Side-chain changes in a minibinder for a bacterial effector binding domain

The starting design is a helical minibinder of 69 residues. It sits across a helix and a neighbouring loop of its target, the effector binding domain of a transcription activator from Candidatus Izimaplasma. All structures and outcomes here reflect how a predictive model sees the interface, and none comes from an experiment.

Target sequence: MKHKIAEFEDRFFIGIEYEGGVKPGETGKFGQLWDDFLREDIKLLKDIPNKNKFIGLECYPPDFRESQTFDYYALLETNELVKKDGFSSKKLPKGKYLLFEINFDDIHNEIQQVYKHVKENNVNIHYGFDYEDYLQGQDYTKTGAILNFALKLEE

Starting binder sequence: SRRAELERIVSAFGITLEEVLEIAREKGYDEEEAEAVIEWLSSLPGQKDSNMKEFLRENFEDLLEIARQ

The two are predicted to dock like this:
């Protein structure tokens, strides 16, 4: 699979959370969250200094093995940590990330192949979160659009 | 062509290119500015359940401001 390592400083994000946590079989509902974000929320965030950069963040709580439930966020990258009532604020830690280029059309299977690669090559990743890295200049209405799926490397 | 590509993008939002251009003109913006908004909309990973025409009419200036950042 096509991949690269990138190194980042601390990064900051603001956006909205998928309500009630994501249960098995519910990952197909993220499109509605993103539509809600676009229609209702982005206009409320427009004056916050930002990078016009969007991610979908998956956070796996300590009980994830038992609950099978994770948190999902639709997020805008900001220049600094900003807190605003009704929004979730997140920080992604400084460090090295493994970025896999994947096809948007088959995102579920592509992510499964990422984790297969990680396992087969004994890559030491942080298991607390991962994210979809939506690329500026991509057209996600088009067949063959790409994004990165990103995992933080453990050091 | 560029026009055909833009028409394909906006059709995914249940609208026509002519409708977006008309909204832009009504608010005093040109074709390049309408294209910037269309391109920005295409950069988000969403699934559309409803026609975006009234949303664009109500929010065009805000969306253009975001797209130019």
């Amino acid at each position: 699979m096509k991949h690269k390592i990138a190194e980042f400083e601390d990064r900051f994000f603001i956006g909205i959370e998928y309500e009630g946590g994501v249960k098995p079989g519910e990952t197909g509902k993220f499109g509605q969250l993103w539509d809600d974000f676009l229609r209702e929320d982005i206009k409320l965030l427009k004056d916050i200094p930002n990078k016009n950069k969007f991610i979908g963040l998956e956070c796996y709580p300590p009980d994830f093995r038992e609950s099978q439930t994770f948190d999902y966020y639709a997020l805008l990258e900001t220049n600094e940590l900003v807190k605003k009532d009704g929004f979730s604020s997140k920080k992604l830690p400084k460090g090295k990330y493994l970025l896999f280029e994947i096809n948007f059309d088959d995102i579920h299977n592509e992510i499964q192949q990422v984790y297969k690669h990680v396992k087969e090559n004994n890559v030491n990743i942080h298991y607390g979160f991962d994210y979809e890295d939506y690329l500026q200049g991509q057209d996600y209405t088009k067949t063959g659009a790409i994004l990165n799926f990103a995992l933080k490397l453990e050091e | 062509s560029r026009r055909a590509e833009l028409e394909r993008i906006v059709s995914a939002f249940g609208i026509t290119l002519e409708e977006v251009l008309e909204i832009a003109r009504e608010k005093g913006y040109d074709e390049e500015e309408a294209e910037a908004v269309i391109e920005w909309l295409s950069s988000l990973p969403g699934q559309k359940d409803s026609n975006m025409k009234e949303f664009l009419r109500e929010n065009f200036e805000d969306l253009l401001e975001i797209a130019r950042q």

The binder's first helix lies against the target loop that carries Asp139, Thr141 and Lys142. Its third helix and the loop that follows cover a hydrophobic patch formed by target Trp34, Leu38, Ile42 and Phe54. Its fourth helix runs past target Arg39 and Lys46. The starting design is the first running best.

Round 1. Ser42→Gly + Ser43→Gln + Gln47→Ala ranks lower than the running best. At the end of the binder's third helix, Gly42 keeps the backbone hydrogen bond to target Tyr140 but gives up serine's packing on Asp139. Gln43 reaches the backbone of target Gly137 with a new hydrogen bond, and Ala47, in the binder's loop, still rests on target Gly31. Binder Phe13 leaves target Thr141. Lost packing may outweigh the new bond, but no single change can be blamed.

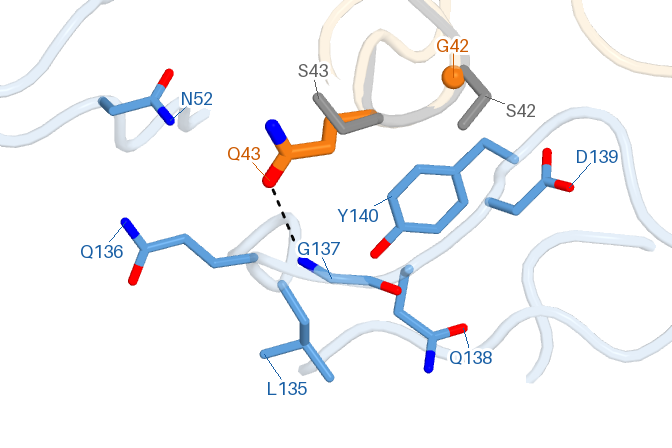
Ser42→Gly and Ser43→Gln beside target Gly137, Asp139 and Tyr140, with old side chains in gray, new ones in orange and target residues in blue. Throughout, dashed lines are the polar contacts of just the one model drawn; a bond that most other predictions lack is treated as absent in the text.

Round 2. Arg8→Asn + Ser42→Asp + Ser50→Arg is predicted to impair binding severely, and the model finds no reliable placement for the variant. In the running best, Arg8 of the first helix forms a salt bridge with target Asp139, Ser42 touches the same aspartate, and Ser50 hydrogen-bonds to target Arg39. The changes remove a charge pair and could put like charges together at both other sites.

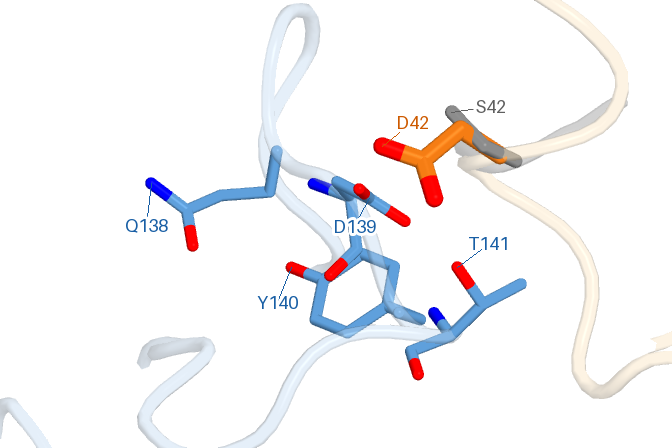
Ser42→Asp near target Asp139 and Tyr140, with the variant laid onto the earlier design's pose.

Round 3. Ile9→Tyr + Leu41→Val + Asp62→Leu ranks far lower, with no dependable pose. Binder Ile9 originally lies against target Asp139 and Leu41 against target Leu38, while Asp62 in the fourth helix pairs with target Lys46. Leucine cannot form that salt bridge, valine is shorter and less suited to a helix, and tyrosine needs more room. Any of these could contribute.

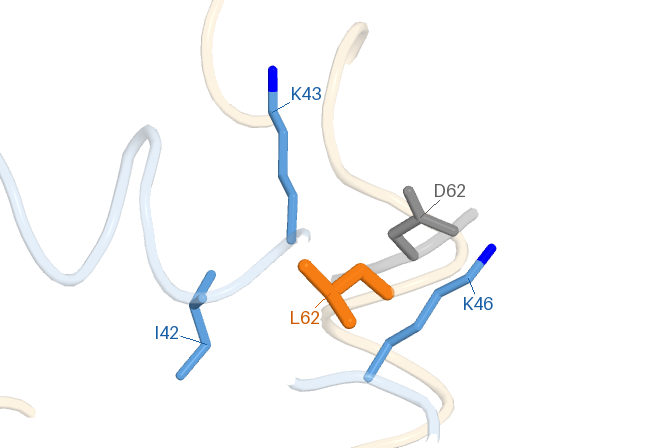
Asp62→Leu with target Ile42, Lys43 and Lys46.

Round 4. Ser43→Ala alone is predicted to impair binding. Both side chains only graze target Gln138 and Tyr140, so the local contacts do not explain the result. Farther away, binder Phe55 and Leu63 gain packing on target Ile42, and binder Lys48 on Asp35. Meanwhile binder Phe13 and Gln47 lose their contacts and the salt bridge from Glu65 to target Lys46 opens, which suggests a small shift of the whole binder.

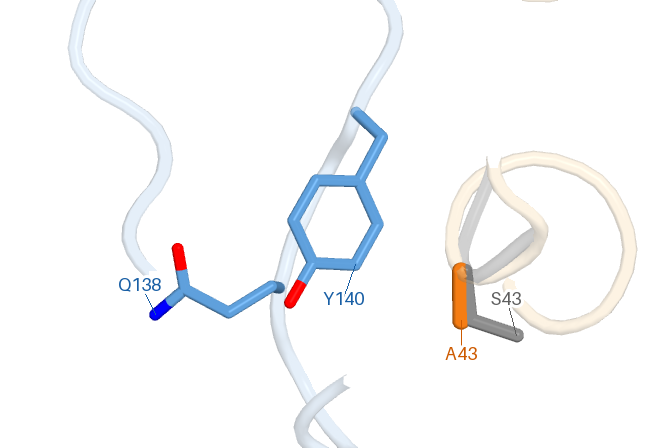
Ser43→Ala beside target Gln138 and Tyr140.

Round 5. Glu5→Trp + Arg8→Gln + Leu41→Val falls far below the running best, and its position on the target is uncertain. Replacing Glu5 removes a negative charge near target Asp139, although it puts a bulky ring on the first helix. Neutral Gln8 cannot reproduce the arginine's salt bridge, and Val41 may not reach target Leu38 as leucine does.

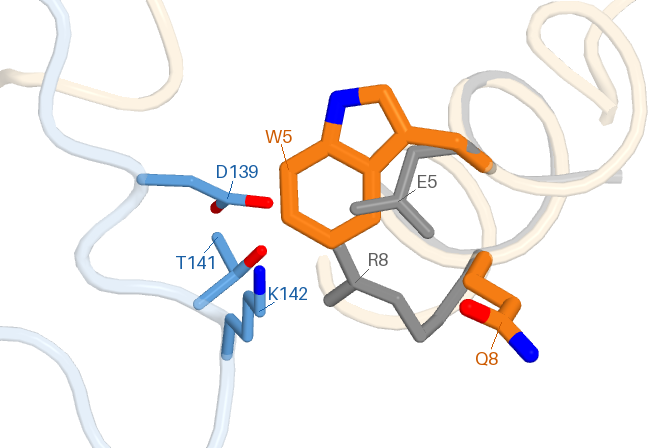
Arg8→Gln and Glu5→Trp near target Asp139, Thr141 and Lys142, overlaid on the earlier design's pose.

Round 6. With Arg8→Lys + Trp40→Asn + Leu44→Phe, predicted binding is greatly impaired and no convincing complex emerges. Binder Trp40 normally covers target Leu38, Ile42 and Phe54 and hydrogen-bonds to Asn52, with Leu44 alongside on Leu38 and Phe54. A small polar asparagine is unlikely to replace that broad ring. Lysine retains the charge at position 8, but this combination cannot show how it or Phe44 would fare alone.

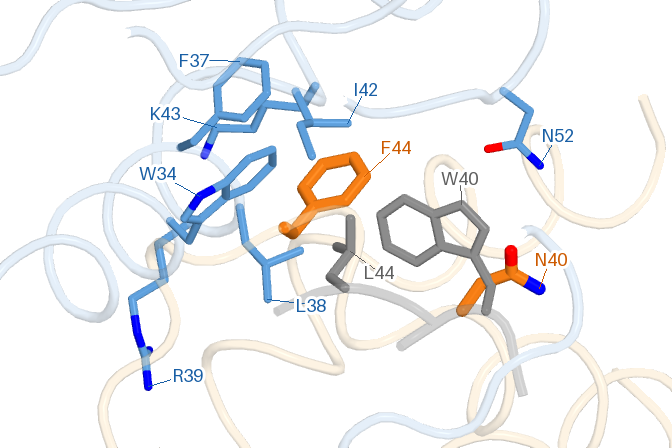
Leu44→Phe and Trp40→Asn by target Trp34, Leu38, Ile42 and Asn52, superimposed on the earlier design's pose.

Round 7. Arg8→Tyr ranks lower. Arginine supplies the salt bridge to target Asp139, a hydrogen bond to Thr141 and packing on Lys142. Tyrosine still lies against Lys142, rests on Thr141 and bonds to its backbone, but it has no positive charge. The missing salt bridge is the likely cost.

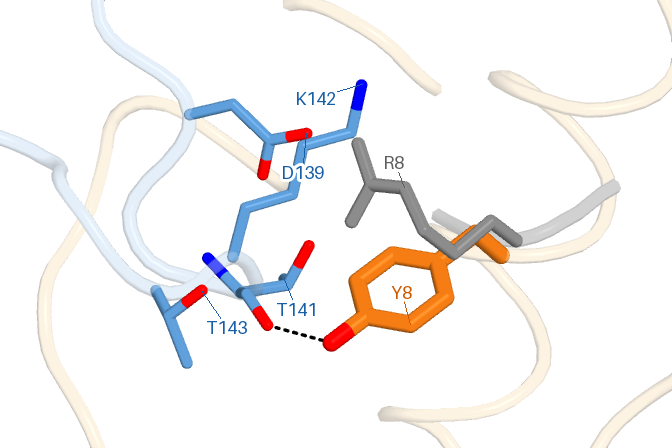
Arg8→Tyr with target Asp139, Thr141 and Lys142.

Round 8. Phe55→Gln + Asp62→Glu + Ala67→Val, all in the fourth helix, ranks much lower and cannot be placed with confidence. Binder Phe55 lies on target Leu38 and Arg39 in the running best, and glutamine would offer them less nonpolar surface. That seems the most disruptive change, since Glu62 retains a charge suited to target Lys46 and Ala67 hardly reaches target Asn52, but it is not tested alone.

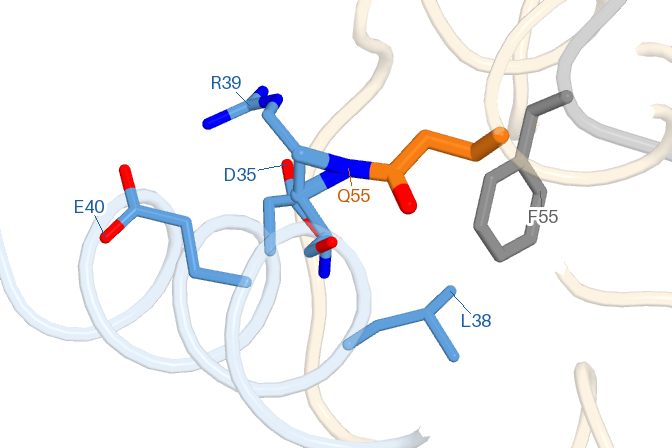
Phe55→Gln next to target Leu38 and Arg39.

Round 9. Arg8→Ala is predicted to impair binding sharply. Alanine makes no lasting contact with the target, so the links to Asp139, Thr141 and Lys142 all disappear. New contacts at the binder's far end, from Ala67 to target Asn52 and Gln69 to target Asn50, do not compensate. Taken with the milder loss for tyrosine, this suggests that position 8 contributes through both reach and charge.

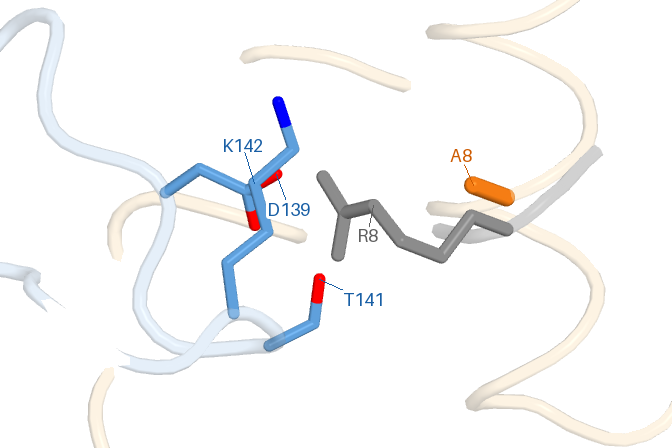
Arg8→Ala facing target Asp139, Thr141 and Lys142.

Round 10. Ser42→Gly + Ser43→Gln + Leu44→Phe ranks higher and becomes the running best, so all three changes carry forward. Phe44 keeps leucine's contacts with target Leu38 and Phe54 and extends to Trp34 and Phe37, as suits a larger ring in an aromatic patch. Gly42 preserves the backbone bond to target Tyr140, while Gln43 both bonds to and rests on Gly137. Binder Pro45 trades target Phe104 for Phe54, Phe13 leaves Thr141, and Ser50 loses its bond to Arg39. Round 1 shares the changes at 42 and 43, so the difference may lie in adding Phe44, keeping Gln47, or both.

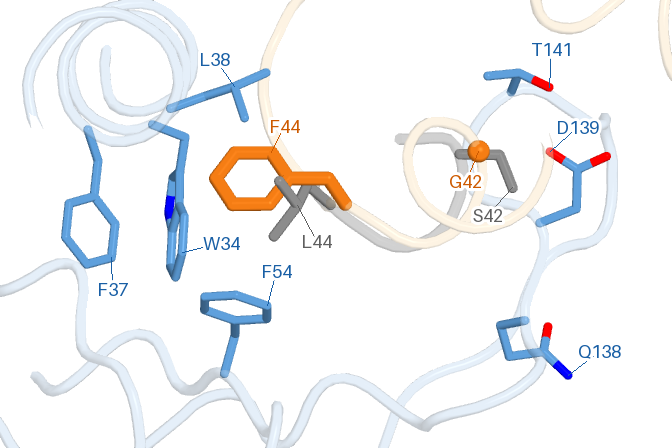
Leu44→Phe and Ser42→Gly with target Trp34, Phe37, Leu38, Phe54 and Asp139.

Round 11. Pro45→Tyr + Asn51→Glu + Phe55→Tyr ranks far below the new running best, without a trustworthy pose. Binder Pro45 nestles among target Trp34, Phe54 and Tyr134, where tyrosine could be too large and would also relax the loop's shape. Asn51 only brushes target Arg39, and Tyr55 adds a hydroxyl to the ring that covers Leu38 and Arg39. The individual effects remain unresolved.

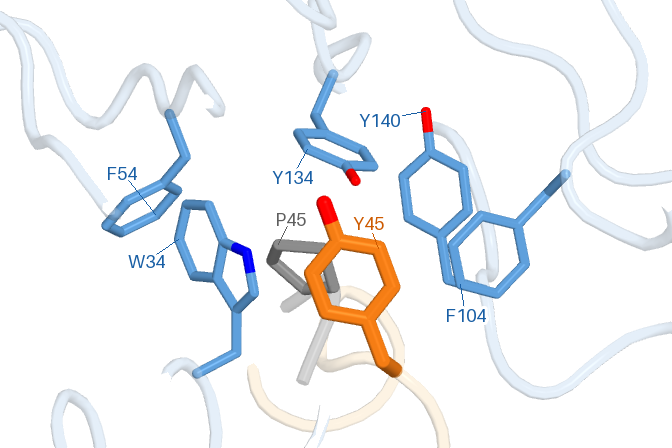
Pro45→Tyr among target Trp34, Phe54 and Tyr134, with the variant set onto the earlier design's pose.

Round 12. Phe44→Arg is predicted to impair binding. Arginine still touches target Leu38 and Phe54 but no longer Trp34 or Phe37. Binder Gln43 also loses its bond to target Gly137, and Gln47 lifts off Gly31. One plausible reason for the decline is the cost of holding a charged group against a hydrophobic patch.

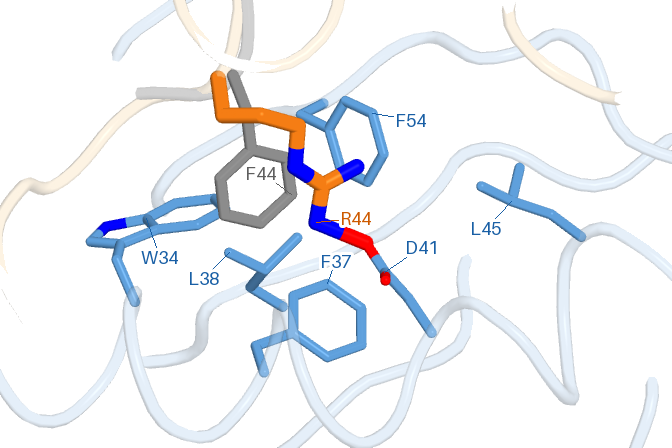
Phe44→Arg against target Trp34, Phe37, Leu38 and Phe54.

Round 13. Ile9→Lys + Asp49→Tyr + Met52→Glu ranks lower. Two of the changes look favorable: Lys9 adds a salt bridge to target Asp139, and Tyr49 removes a like charge near target Asp35, though it scarcely touches that residue. In the same loop as Tyr49, Glu52 gives up methionine's packing on target Arg39 without forming a salt bridge. That loss may outweigh the gains, but the round does not isolate it.

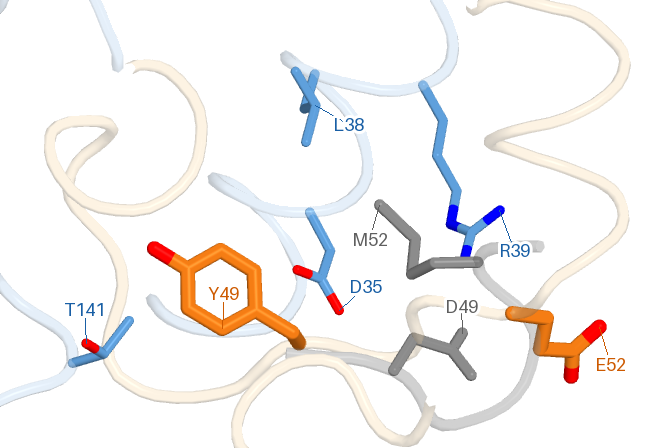
Asp49→Tyr and Met52→Glu near target Asp35, Leu38 and Arg39.

Round 14. For Ile9→Tyr + Gly46→Asn + Phe55→Pro, the model predicts a severe impairment and settles on no clear pose. Proline removes the ring that covers target Leu38 and Arg39 and may distort the binder's fourth helix. Asn46 adds a side chain where the loop skims target Trp34 and Asp35, and Tyr9 adds bulk beside target Asp139.

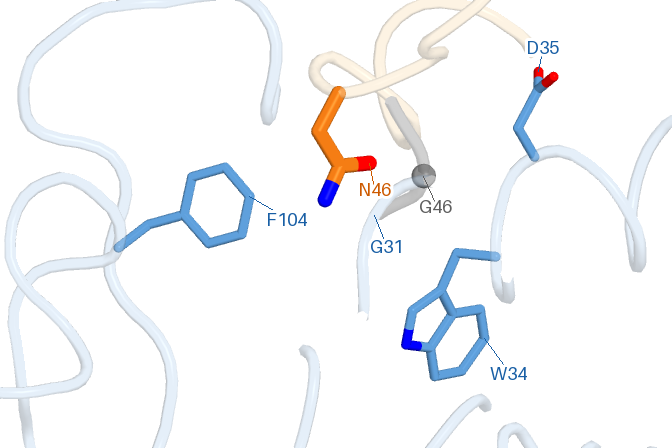
Gly46→Asn near target Gly31, Trp34 and Asp35, overlaid on the earlier design's pose.

Round 15. Phe44→Gln ranks about level with the running best, which retains Phe44. Glutamine touches only target Leu38. Binder Trp40 loses target Phe54, Gln43 loses its bond to Gly137, and Gln47 moves from Gly31 to Phe104. The contacts do not explain why so much lost packing costs so little. The result cautions against crediting round 10 to the ring alone, and suggests that arginine's charge or length, more than lost packing, is the problem in round 12.

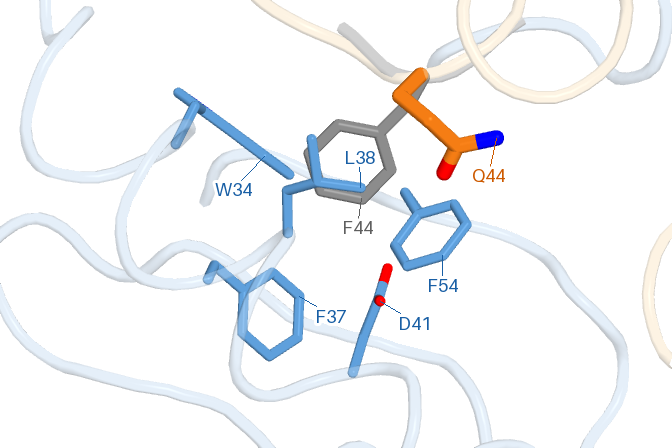
Phe44→Gln with target Trp34, Phe37, Leu38 and Phe54.

Round 16. Met52→Tyr is predicted to improve binding and is kept. Like methionine, tyrosine lies against target Arg39, and it adds a hydrogen bond to target Asp35. A ring tipped with a hydroxyl appears to suit this pair, offering a flat face to the arginine and a donor to the aspartate. Binder Phe44 also gains contact with target Ile42, while Glu65 comes near the like-charged target Asp47.

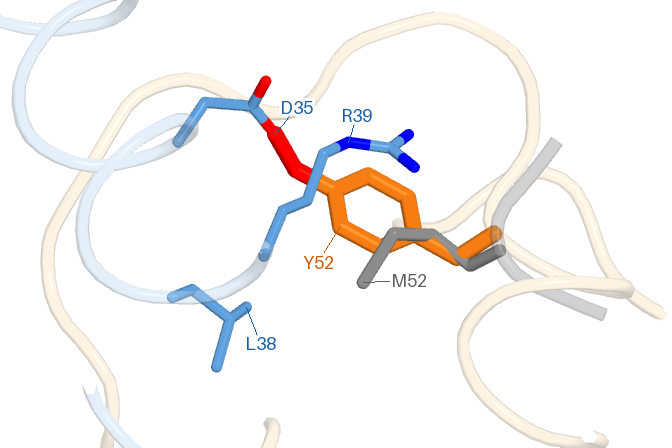
Met52→Tyr beside target Asp35, Leu38 and Arg39.

The best design overall is that of round 16, carrying Ser42→Gly + Ser43→Gln + Leu44→Phe + Met52→Tyr. It ranks higher than the start, and its interface is predicted with confidence.

Final binder sequence: SRRAELERIVSAFGITLEEVLEIAREKGYDEEEAEAVIEWLGQFPGQKDSNYKEFLRENFEDLLEIARQ

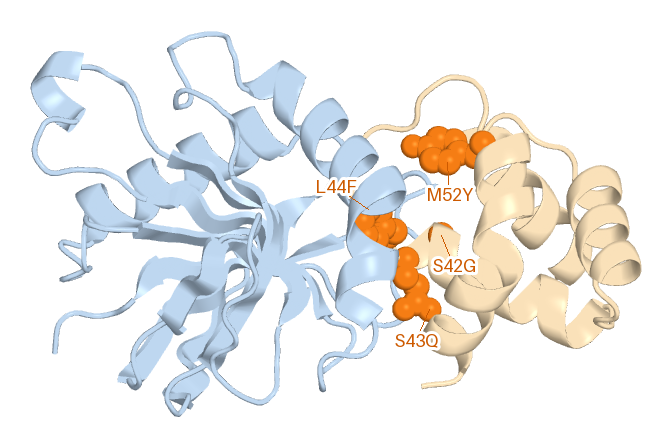
The whole final complex, with the target in pale blue, the binder in pale orange and the side chains that differ from the start as orange spheres.

For this target, the predictions favor a long, positive side chain at binder position 8, where arginine pairs with target Asp139, and tyrosine at 52 to span target Asp35 and Arg39. Single changes support both choices. The target's hydrophobic patch is covered by binder Trp40, Leu41, Phe44, Pro45 and Phe55. Position 44 accepts neutral glutamine about as well as phenylalanine, and the other four are supported only by combined changes that rank far lower. Binder Gly42 and Gln43 hydrogen-bond to the backbone of the target's loop, though their benefit is not established separately, and acidic residues at 62 and 65 face target Lys46. The predictions argue against shortening or neutralizing Arg8, placing arginine at 44, or trimming Ser43 to alanine. More tentatively, they disfavor replacing Trp40 or Phe55 and putting an acidic side chain beside target Asp139.